# Reshaping an antibody against an ANR family regulator

A tryptophan set among arginines marks the binding site on this target, an ANR family transcriptional regulator from Pasteurellaceae. The binder is an antibody Fv. Every structure and binding outcome here comes from prediction, and nothing has been measured.

Target: MCKGRKMEMNYKELSGLAREVERAGDLSYAASVWHKAAGKAKKEANKQWAVRRAAFCERWCGRIEKEKNNDGAVVTTR

Starting antibody: VH: QITLKESGPTLVKPTQTLTLTCTVSGFSLTEYMVHWIRQPPGKALEWLGVIFPSGAKYYNAAFMSRLTITKDNSKNQVVLTMNNMDPVDTATYYCARIDEWTGTFAYWGQGTLVTVSS VL: DIQMTQSPSSLSASVGDRVTITCKASQDIRYYLAWYQQKPGKAPKLLIYDASNRYTGVPDRFSGSGYGTDFTFTISSLQPEDIATYFCQQYFFPPLTFGQGTKLEIK

A model of the two together, with the target as the first chain:
């Protein structure tokens, strides 16, 4: 049955997506994807990596202050 | 192999605008954030802000009104601009990168001392 | 903002002594605490991350401990090359903040 394969991403695919979302600055979504990657990791080192990246994203996304737009020089991702 | 180096003027007069350039090597600005941190003589380090690979920026609220961080990915350069400099802004300015495993600053430039005086 | 307070602000010790420096956070930062060594005219060097883990290449005499708000940095046997300022830093959330430092001298 080919249908199930399209709905499941492996660690490499999830960690790649998490990295791209993180680079874009969507840290809330990146954290979610990193947690999913941790759940798919077969090697302990990959699981620890994904958990650490998820935690980083969570800490940063929850504490970022609103930007002032005095001169239009500051751009936020939200 | 990862290096960062700050360059720019070492003396600035009060009210002038400071512009510093961080030139990076051994990693791509399309993949890693770069931070700016300063250290007034004999005082604690102060985190100024960060620029993301996407160009998104986050500033310390204490400096937000006069701080701009920009970059040029093709030149491997991150630029700090700080308006309305005052003698209290005299400090060594560093650019730095977080090590993704540790989550904190493992890679620092050598720093450049900027003196603000009349 | 999370304030980081170190003690002592300066310390004098002999080669071979055990040196202890403390750092207190104004709120719970769990284990997200780093220790740095900074020699005059040089950039900081990361020694300890996650409160207790030595960074790559850091000698065994350097150690750290703590969780929450109270943290300790220890040099088990002071060496002449350990003359520097040492400071803690929280990375629990931005703005990232640093202790004021402890200047270590050899008597």
């Amino acid at each position: 049955m080919c249908k199930g394969r399209k709905m499941e991403m492996n660690y490499k695919e999830l960690s790649g997506l998490a990295r791209e979302v993180e680079r874009a600055g969507d840290l809330s979504y990146a954290a979610s994807v990193w947690h999913k990657a941790a759940g798919k990791a077969k090697k302990e080192a990959n699981k620890q990596w994904a958990v650490r990246r998820a935690a980083f994203c969570e800490r940063w996304c929850g504490r970022i202050e609103k930007e002032k737009n005095n001169d239009g020089a500051v751009v936020t991702t939200r | 192999q990862i290096t960062l180096k700050e360059s720019g003027p070492t003396l600035v007069k009060p009210t002038q605008t400071l512009t510093l350039t961080c030139t990076v090597s051994g990693f791509s600005l399309t993949e890693y954030m770069v931070h700016w941190i300063r250290q007034p003589p004999g005082k604690a380090l102060e985190w100024l802000g960060v620029i993301f690979p996407s160009g998104a920026k986050y500033y310390n609220a204490a400096f937000m009104s006069r701080l701009t961080i920009t970059k040029d990915n093709s030149k491997n350069q991150v630029v700090l601009t700080m308006n309305n400099m005052d003698p209290v802004d005299t400090a060594t300015y560093y650019c730095a990168r977080i090590d993704e495993w540790t989550g904190t600053f493992a890679y620092w430039g050598q720093g450049t001392l900027v003196t603000v005086s009349s | 903002d999370i304030q980081m307070t170190q003690s002592p602000s300066s310390l004098s010790a002999s080669v071979g002594d055990r040196v202890t420096i403390t750092c207190k956070a104004s709120q719970d930062i769990r284990y997200y605490l780093a220790w740095y060594q900074q020699k005059p005219g040089k950039a900081p060097k990361l020694l300890i991350y996650d409160a207790s883990n030595r960074y790559t290449g850091v000698p065994d005499r350097f150690s750290g401990s703590g969780y929450g708000t109270d943290f300790t940095f220890t040099i088990s046997s002071l060496q002449p090359e350990d003359i520097a300022t040492y400071f803690c830093q929280q990375y629990f959330f931005p703005p990232l903040t640093f202790g004021q430092g402890t200047k270590l001298e050899i008597k």

Numbering runs sequentially along each chain, without an antibody scheme. At the start, that tryptophan, target W60, lies against heavy-chain H35, W47 and V50 and light-chain P94 and L96. Each mutant is made from the best design so far and compared with it.

## 1. Light-chain F93G

Light-chain F93G gives a better predicted binder and is carried forward. The CDR-L3 phenylalanine rests against target R63, whereas glycine only grazes it. Lost contact does not explain a gain, though glycine's backbone freedom may help the loop settle.

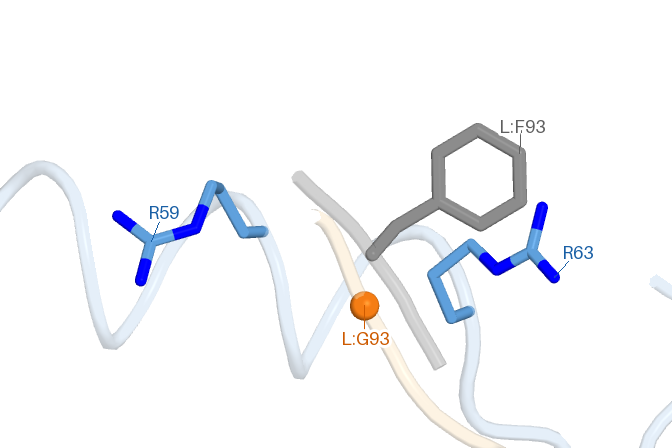
Light-chain F93G, with the old side chain in gray, the new residue in orange and target R59 and R63 in blue. Here and below, any dashes link polar atoms that lie close in one sampled model; the text follows the consensus of the predictions, so the two can differ.

## 2. Heavy-chain Y58L

With heavy-chain Y58L, predicted binding is about the same, so tyrosine stays. Its ring, in CDR-H2, contacts target I64 and V74. Leucine keeps both, reaches target W60, A73 and V75, and forms a backbone hydrogen bond with V74. Touching more residues need not improve an interface.

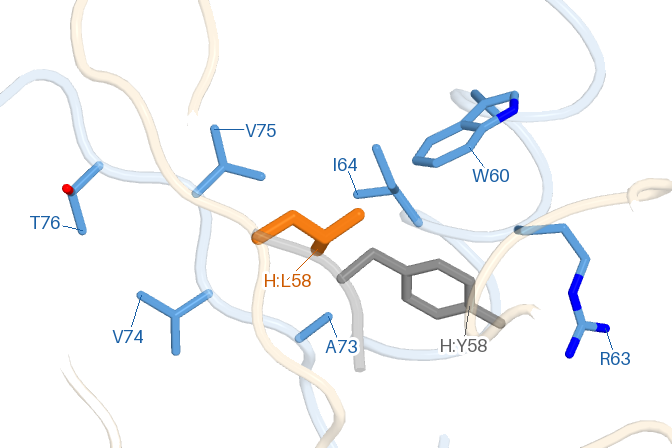
Heavy-chain Y58L among target residues including W60, I64, A73, V74 and V75.

## 3. Light-chain Y91R

The light-chain Y91R mutant is a far poorer predicted binder and is dropped. The CDR-L3 tyrosine hydrogen-bonds through its backbone to target R59. The mutant cannot be placed reliably on the target, so its contacts are unknown, but a positive charge beside an arginine-rich surface is plausibly repelled.

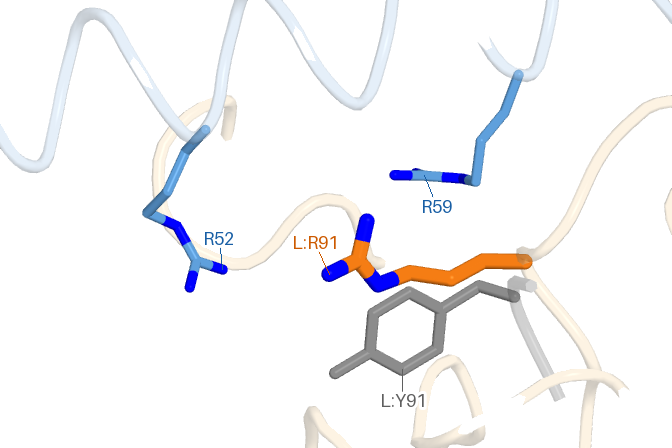
Light-chain Y91R with target R52 and R59.

## 4. Light-chain F92N

Light-chain F92N makes a better predicted binder and is kept. In CDR-L3, phenylalanine's backbone bonds to target R59, while asparagine merely brushes R59 and R63. Light-chain Y32 also loses its hydrogen bond to R59.

Across the interface, heavy-chain F52 gains contact with target G25, heavy-chain S54 adds a bond to the backbone of target R23, and heavy-chain E31 trades its salt bridge with R23 for a backbone hydrogen bond. The benefit may come from this wider adjustment.

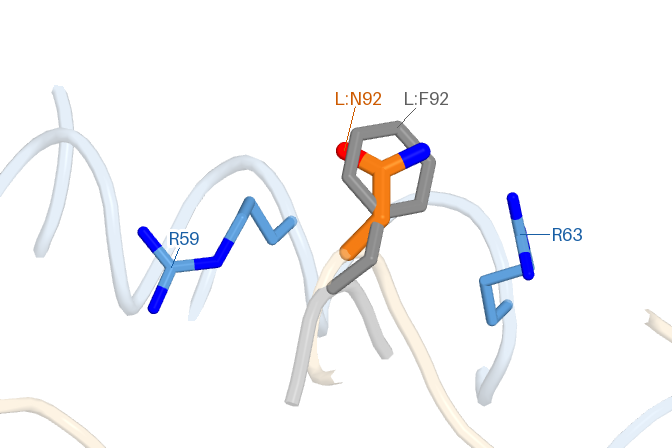
Light-chain F92N beside target R59 and R63.

## 5. Heavy-chain E100Q

Heavy-chain E100Q yields a comparable predicted binder and is not retained. Either CDR-H3 residue lies against target W49 and R53 and bonds to R53 through its backbone. Glutamine removes a negative charge close to target E22, but the antibody shifts, moving heavy-chain F52 from target G25 and L27 to W60 and I64. That rearrangement may offset any relief from repulsion.

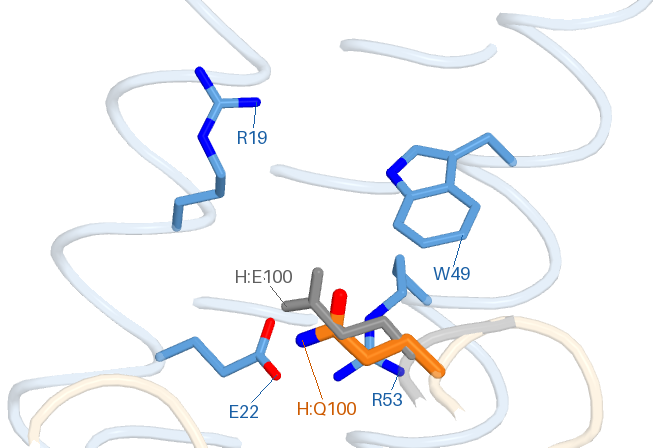
Heavy-chain E100Q with target R19, E22, W49 and R53.

## 6. Heavy-chain K57T

After heavy-chain K57T, the antibody is neither a better nor a poorer predicted binder, and lysine remains. The CDR-H2 lysine touches target A73 and shares a backbone hydrogen bond with V74; threonine makes no lasting contact. The pose shifts and light-chain Y32 regains its bond to target R59, perhaps balancing the heavy-chain losses.

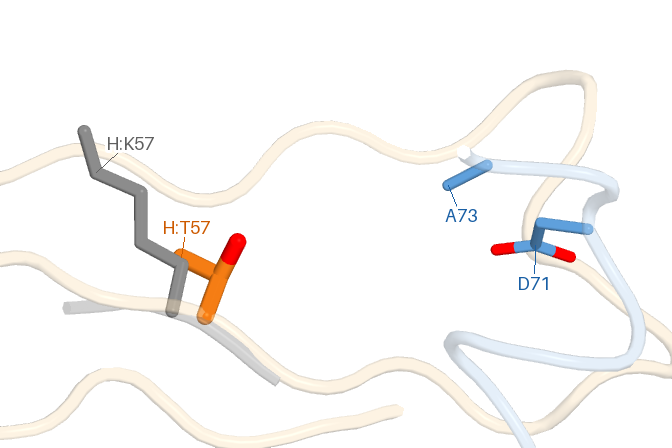
Heavy-chain K57T near target D71 and A73.

## 7. Heavy-chain G103D

Heavy-chain G103D produces a better predicted binder, which becomes the best design so far. The CDR-H3 glycine scarcely reaches target F56 and R59. Aspartate sits against F56 and forms salt bridges with target R52, R53 and R59. A carboxylate amid these positive charges probably outweighs the packing lost by heavy-chain I98 and W101.

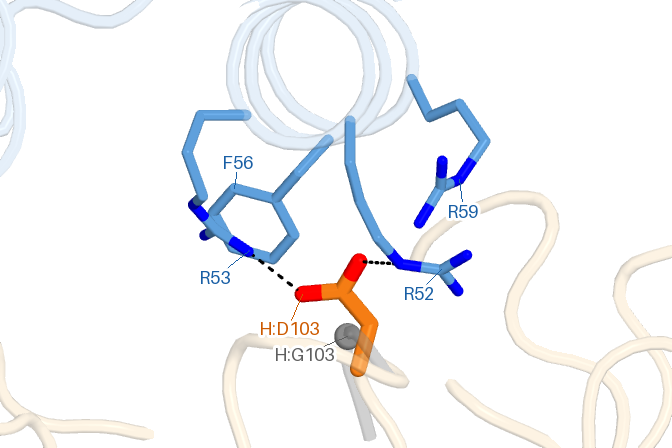
Heavy-chain G103D with target R52, R53, F56 and R59.

## 8. Light-chain Y32W

Light-chain Y32W leaves predicted binding essentially unchanged and is set aside. The CDR-L1 tyrosine both leans on target R59 and hydrogen-bonds to it. Tryptophan gives up the bond but covers target A55 as well as R59, so its broader ring may compensate.

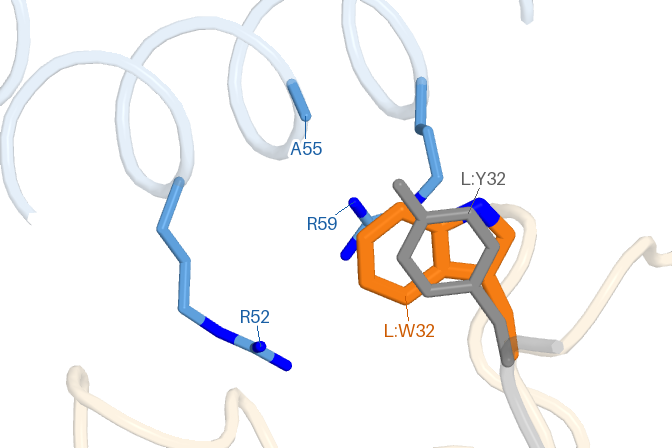
Light-chain Y32W beside target R52, A55 and R59.

## 9. Heavy-chain V50D

With heavy-chain V50D, the antibody is a poorer predicted binder, so valine stays. Both residues contact target W60 from CDR-H2, but burying a carboxylate against that ring likely costs hydration that valine never needs. Heavy-chain M33 also loses target F56, and heavy-chain Y58 loses its bond to the backbone of target G25.

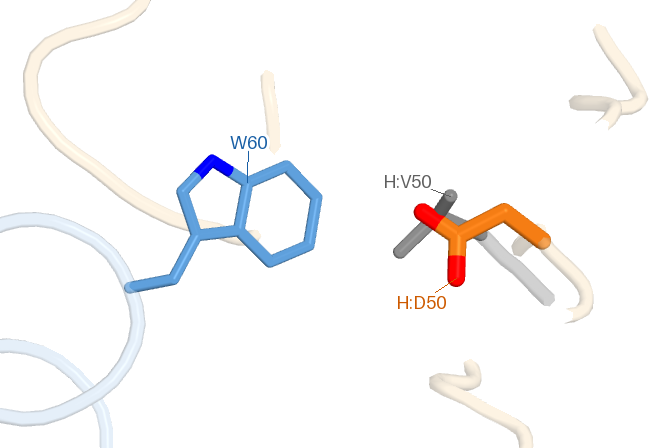
Heavy-chain V50D next to target W60.

## 10. Heavy-chain T30L

The heavy-chain T30L mutant is a similar predicted binder and is not adopted. Threonine and leucine alike only skim target R23 from CDR-H1, so the added hydrophobic surface seems to have little to cover.

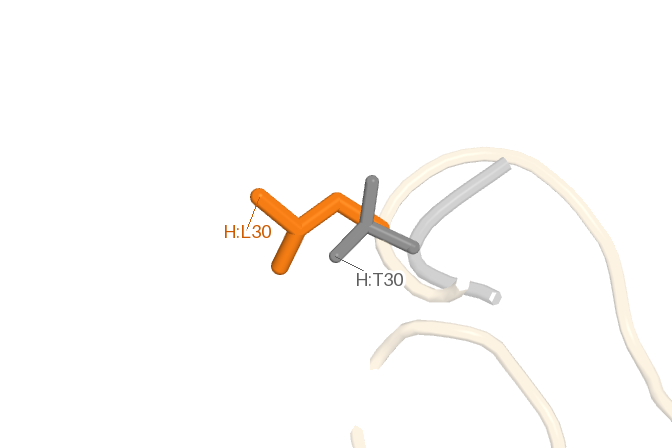
Heavy-chain T30L, with no target residue close enough to draw.

## 11. Light-chain N92Y

Light-chain N92Y makes little difference to predicted binding, and asparagine is retained. Where asparagine hardly meets target R59, tyrosine bonds to it through the backbone and lies against both R59 and R63. However, heavy-chain D103 loses its salt bridge to R59, which may cancel the gain. An aromatic ring is thus tolerated here, so ring removal alone is an unlikely explanation for the F92N result.

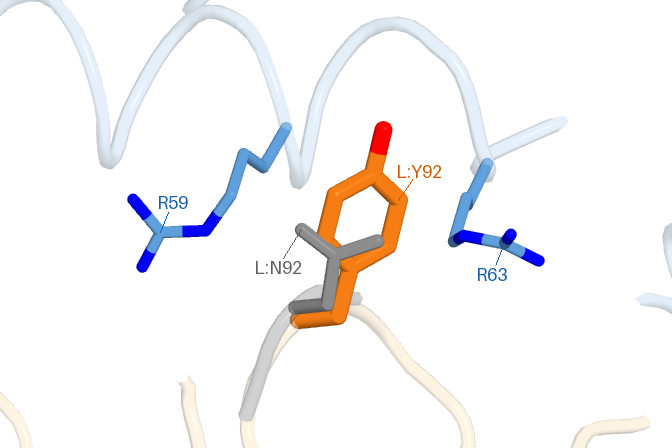
Light-chain N92Y with target R59 and R63.

## 12. Heavy-chain E31R

Heavy-chain E31R gives a roughly equivalent predicted binder, and glutamate stays. Both CDR-H1 residues rest against target R23 and bond to it through the backbone. Arginine loses a backbone bond to target R19 and brings like charge near R23, while light-chain I2 and P95 gain contacts elsewhere. Charge appears to matter little at this position.

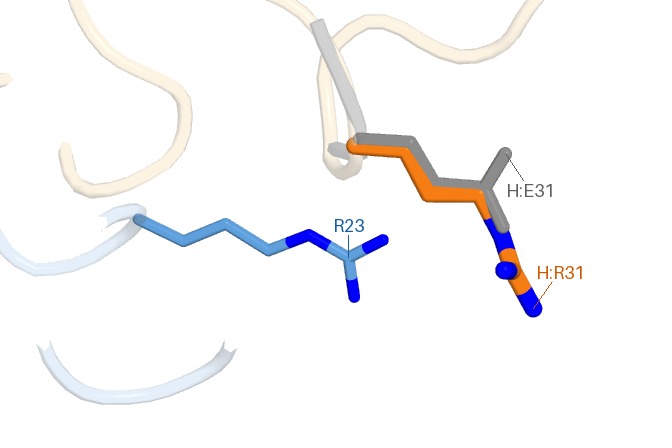
Heavy-chain E31R beside target R23.

## 13. Heavy-chain W101G

Under heavy-chain W101G, predicted binding holds about level, and the substitution is left out. Glycine loses tryptophan's contact with target W49 but preserves the backbone hydrogen bond to target R52. This CDR-H3 position may contribute more through its main chain than its ring.

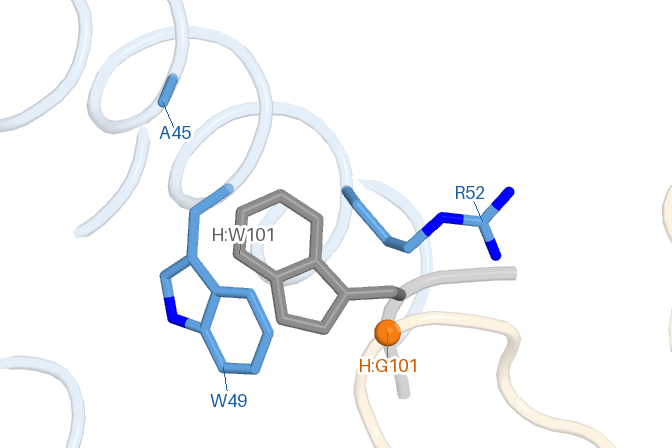
Heavy-chain W101G with target A45, W49 and R52.

## 14. Light-chain P95L

Light-chain P95L results in a poorer predicted binder and is discarded. Proline only grazes target R63 and T77, and leucine has no consistent contact. Neighbouring light-chain P94 loses its backbone bond to R63, suggesting that the rigid ring of P95 holds CDR-L3 in shape.

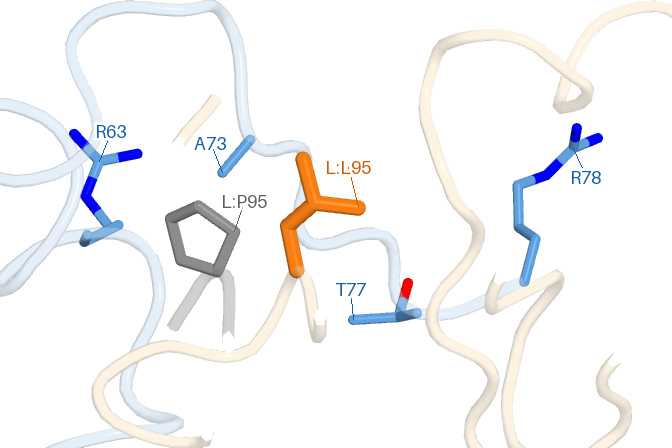
Light-chain P95L near target R63, A73, T77 and R78.

## 15. Light-chain Y32D

The light-chain Y32D mutant is a poorer predicted binder, so tyrosine remains. Aspartate replaces tyrosine's packing and hydrogen bond to target R59 with a salt bridge. The antibody shifts, and heavy-chain P53 and S54 lose contacts with target R23. Since tryptophan is tolerated here, a ring against R59 seems more useful than an opposite charge.

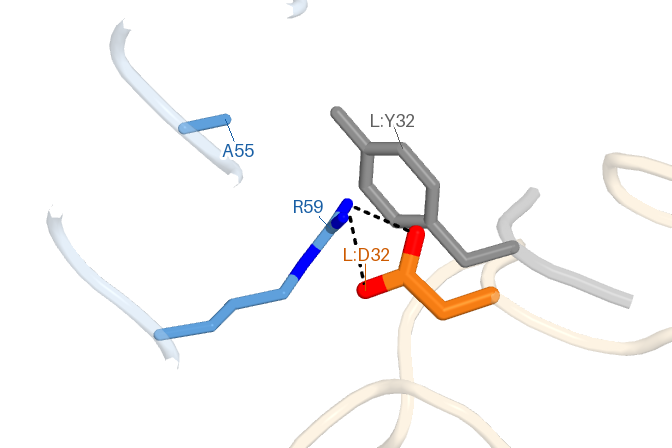
Light-chain Y32D beside target A55 and R59.

## What the target wants from a binder

The best design overall combines light-chain F92N+F93G with heavy-chain G103D and is a far better predicted binder than the start.

Final antibody: VH: QITLKESGPTLVKPTQTLTLTCTVSGFSLTEYMVHWIRQPPGKALEWLGVIFPSGAKYYNAAFMSRLTITKDNSKNQVVLTMNNMDPVDTATYYCARIDEWTDTFAYWGQGTLVTVSS VL: DIQMTQSPSSLSASVGDRVTITCKASQDIRYYLAWYQQKPGKAPKLLIYDASNRYTGVPDRFSGSGYGTDFTFTISSLQPEDIATYFCQQYNGPPLTFGQGTKLEIK

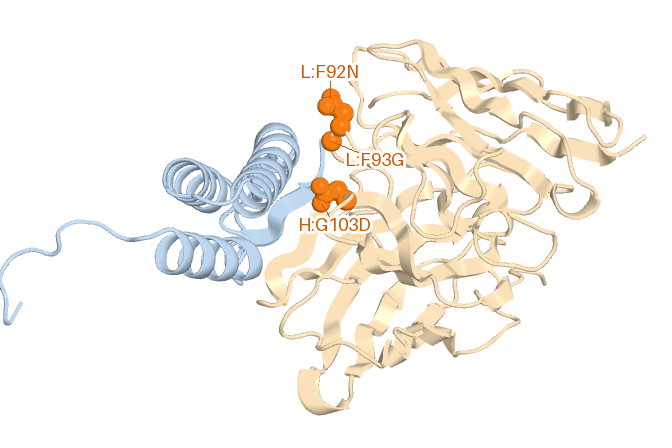
The final complex, with the target in pale blue, the antibody in pale orange and side chains that differ from the start as orange spheres.

The predictions favor an uncharged, largely hydrophobic pocket for target W60, formed by heavy-chain H35, W47, V50 and Y58 and light-chain P94 and L96. They also favor well-placed acids facing the arginines, most clearly heavy-chain D103 among target R52, R53 and R59. Light-chain D50 pairs with R52 too, while heavy-chain F52, P53 and S54 hold the target stretch from R23 to L27.

On the light chain, the models prefer an aromatic residue at 32, tyrosine over arginine at 91, glycine at 93 and proline at 95, with asparagine or tyrosine acceptable at 92. Heavy-chain 30, 31, 57, 58, 100 and 101 tolerate the substitutions tried.

The predictions argue against burying charge beside target W60, adding positive charge near target R59, or trading the ring at light-chain 32 for an acid. Even on this basic surface, an added acid is predicted to help only where it reaches arginines without replacing a useful packing side chain.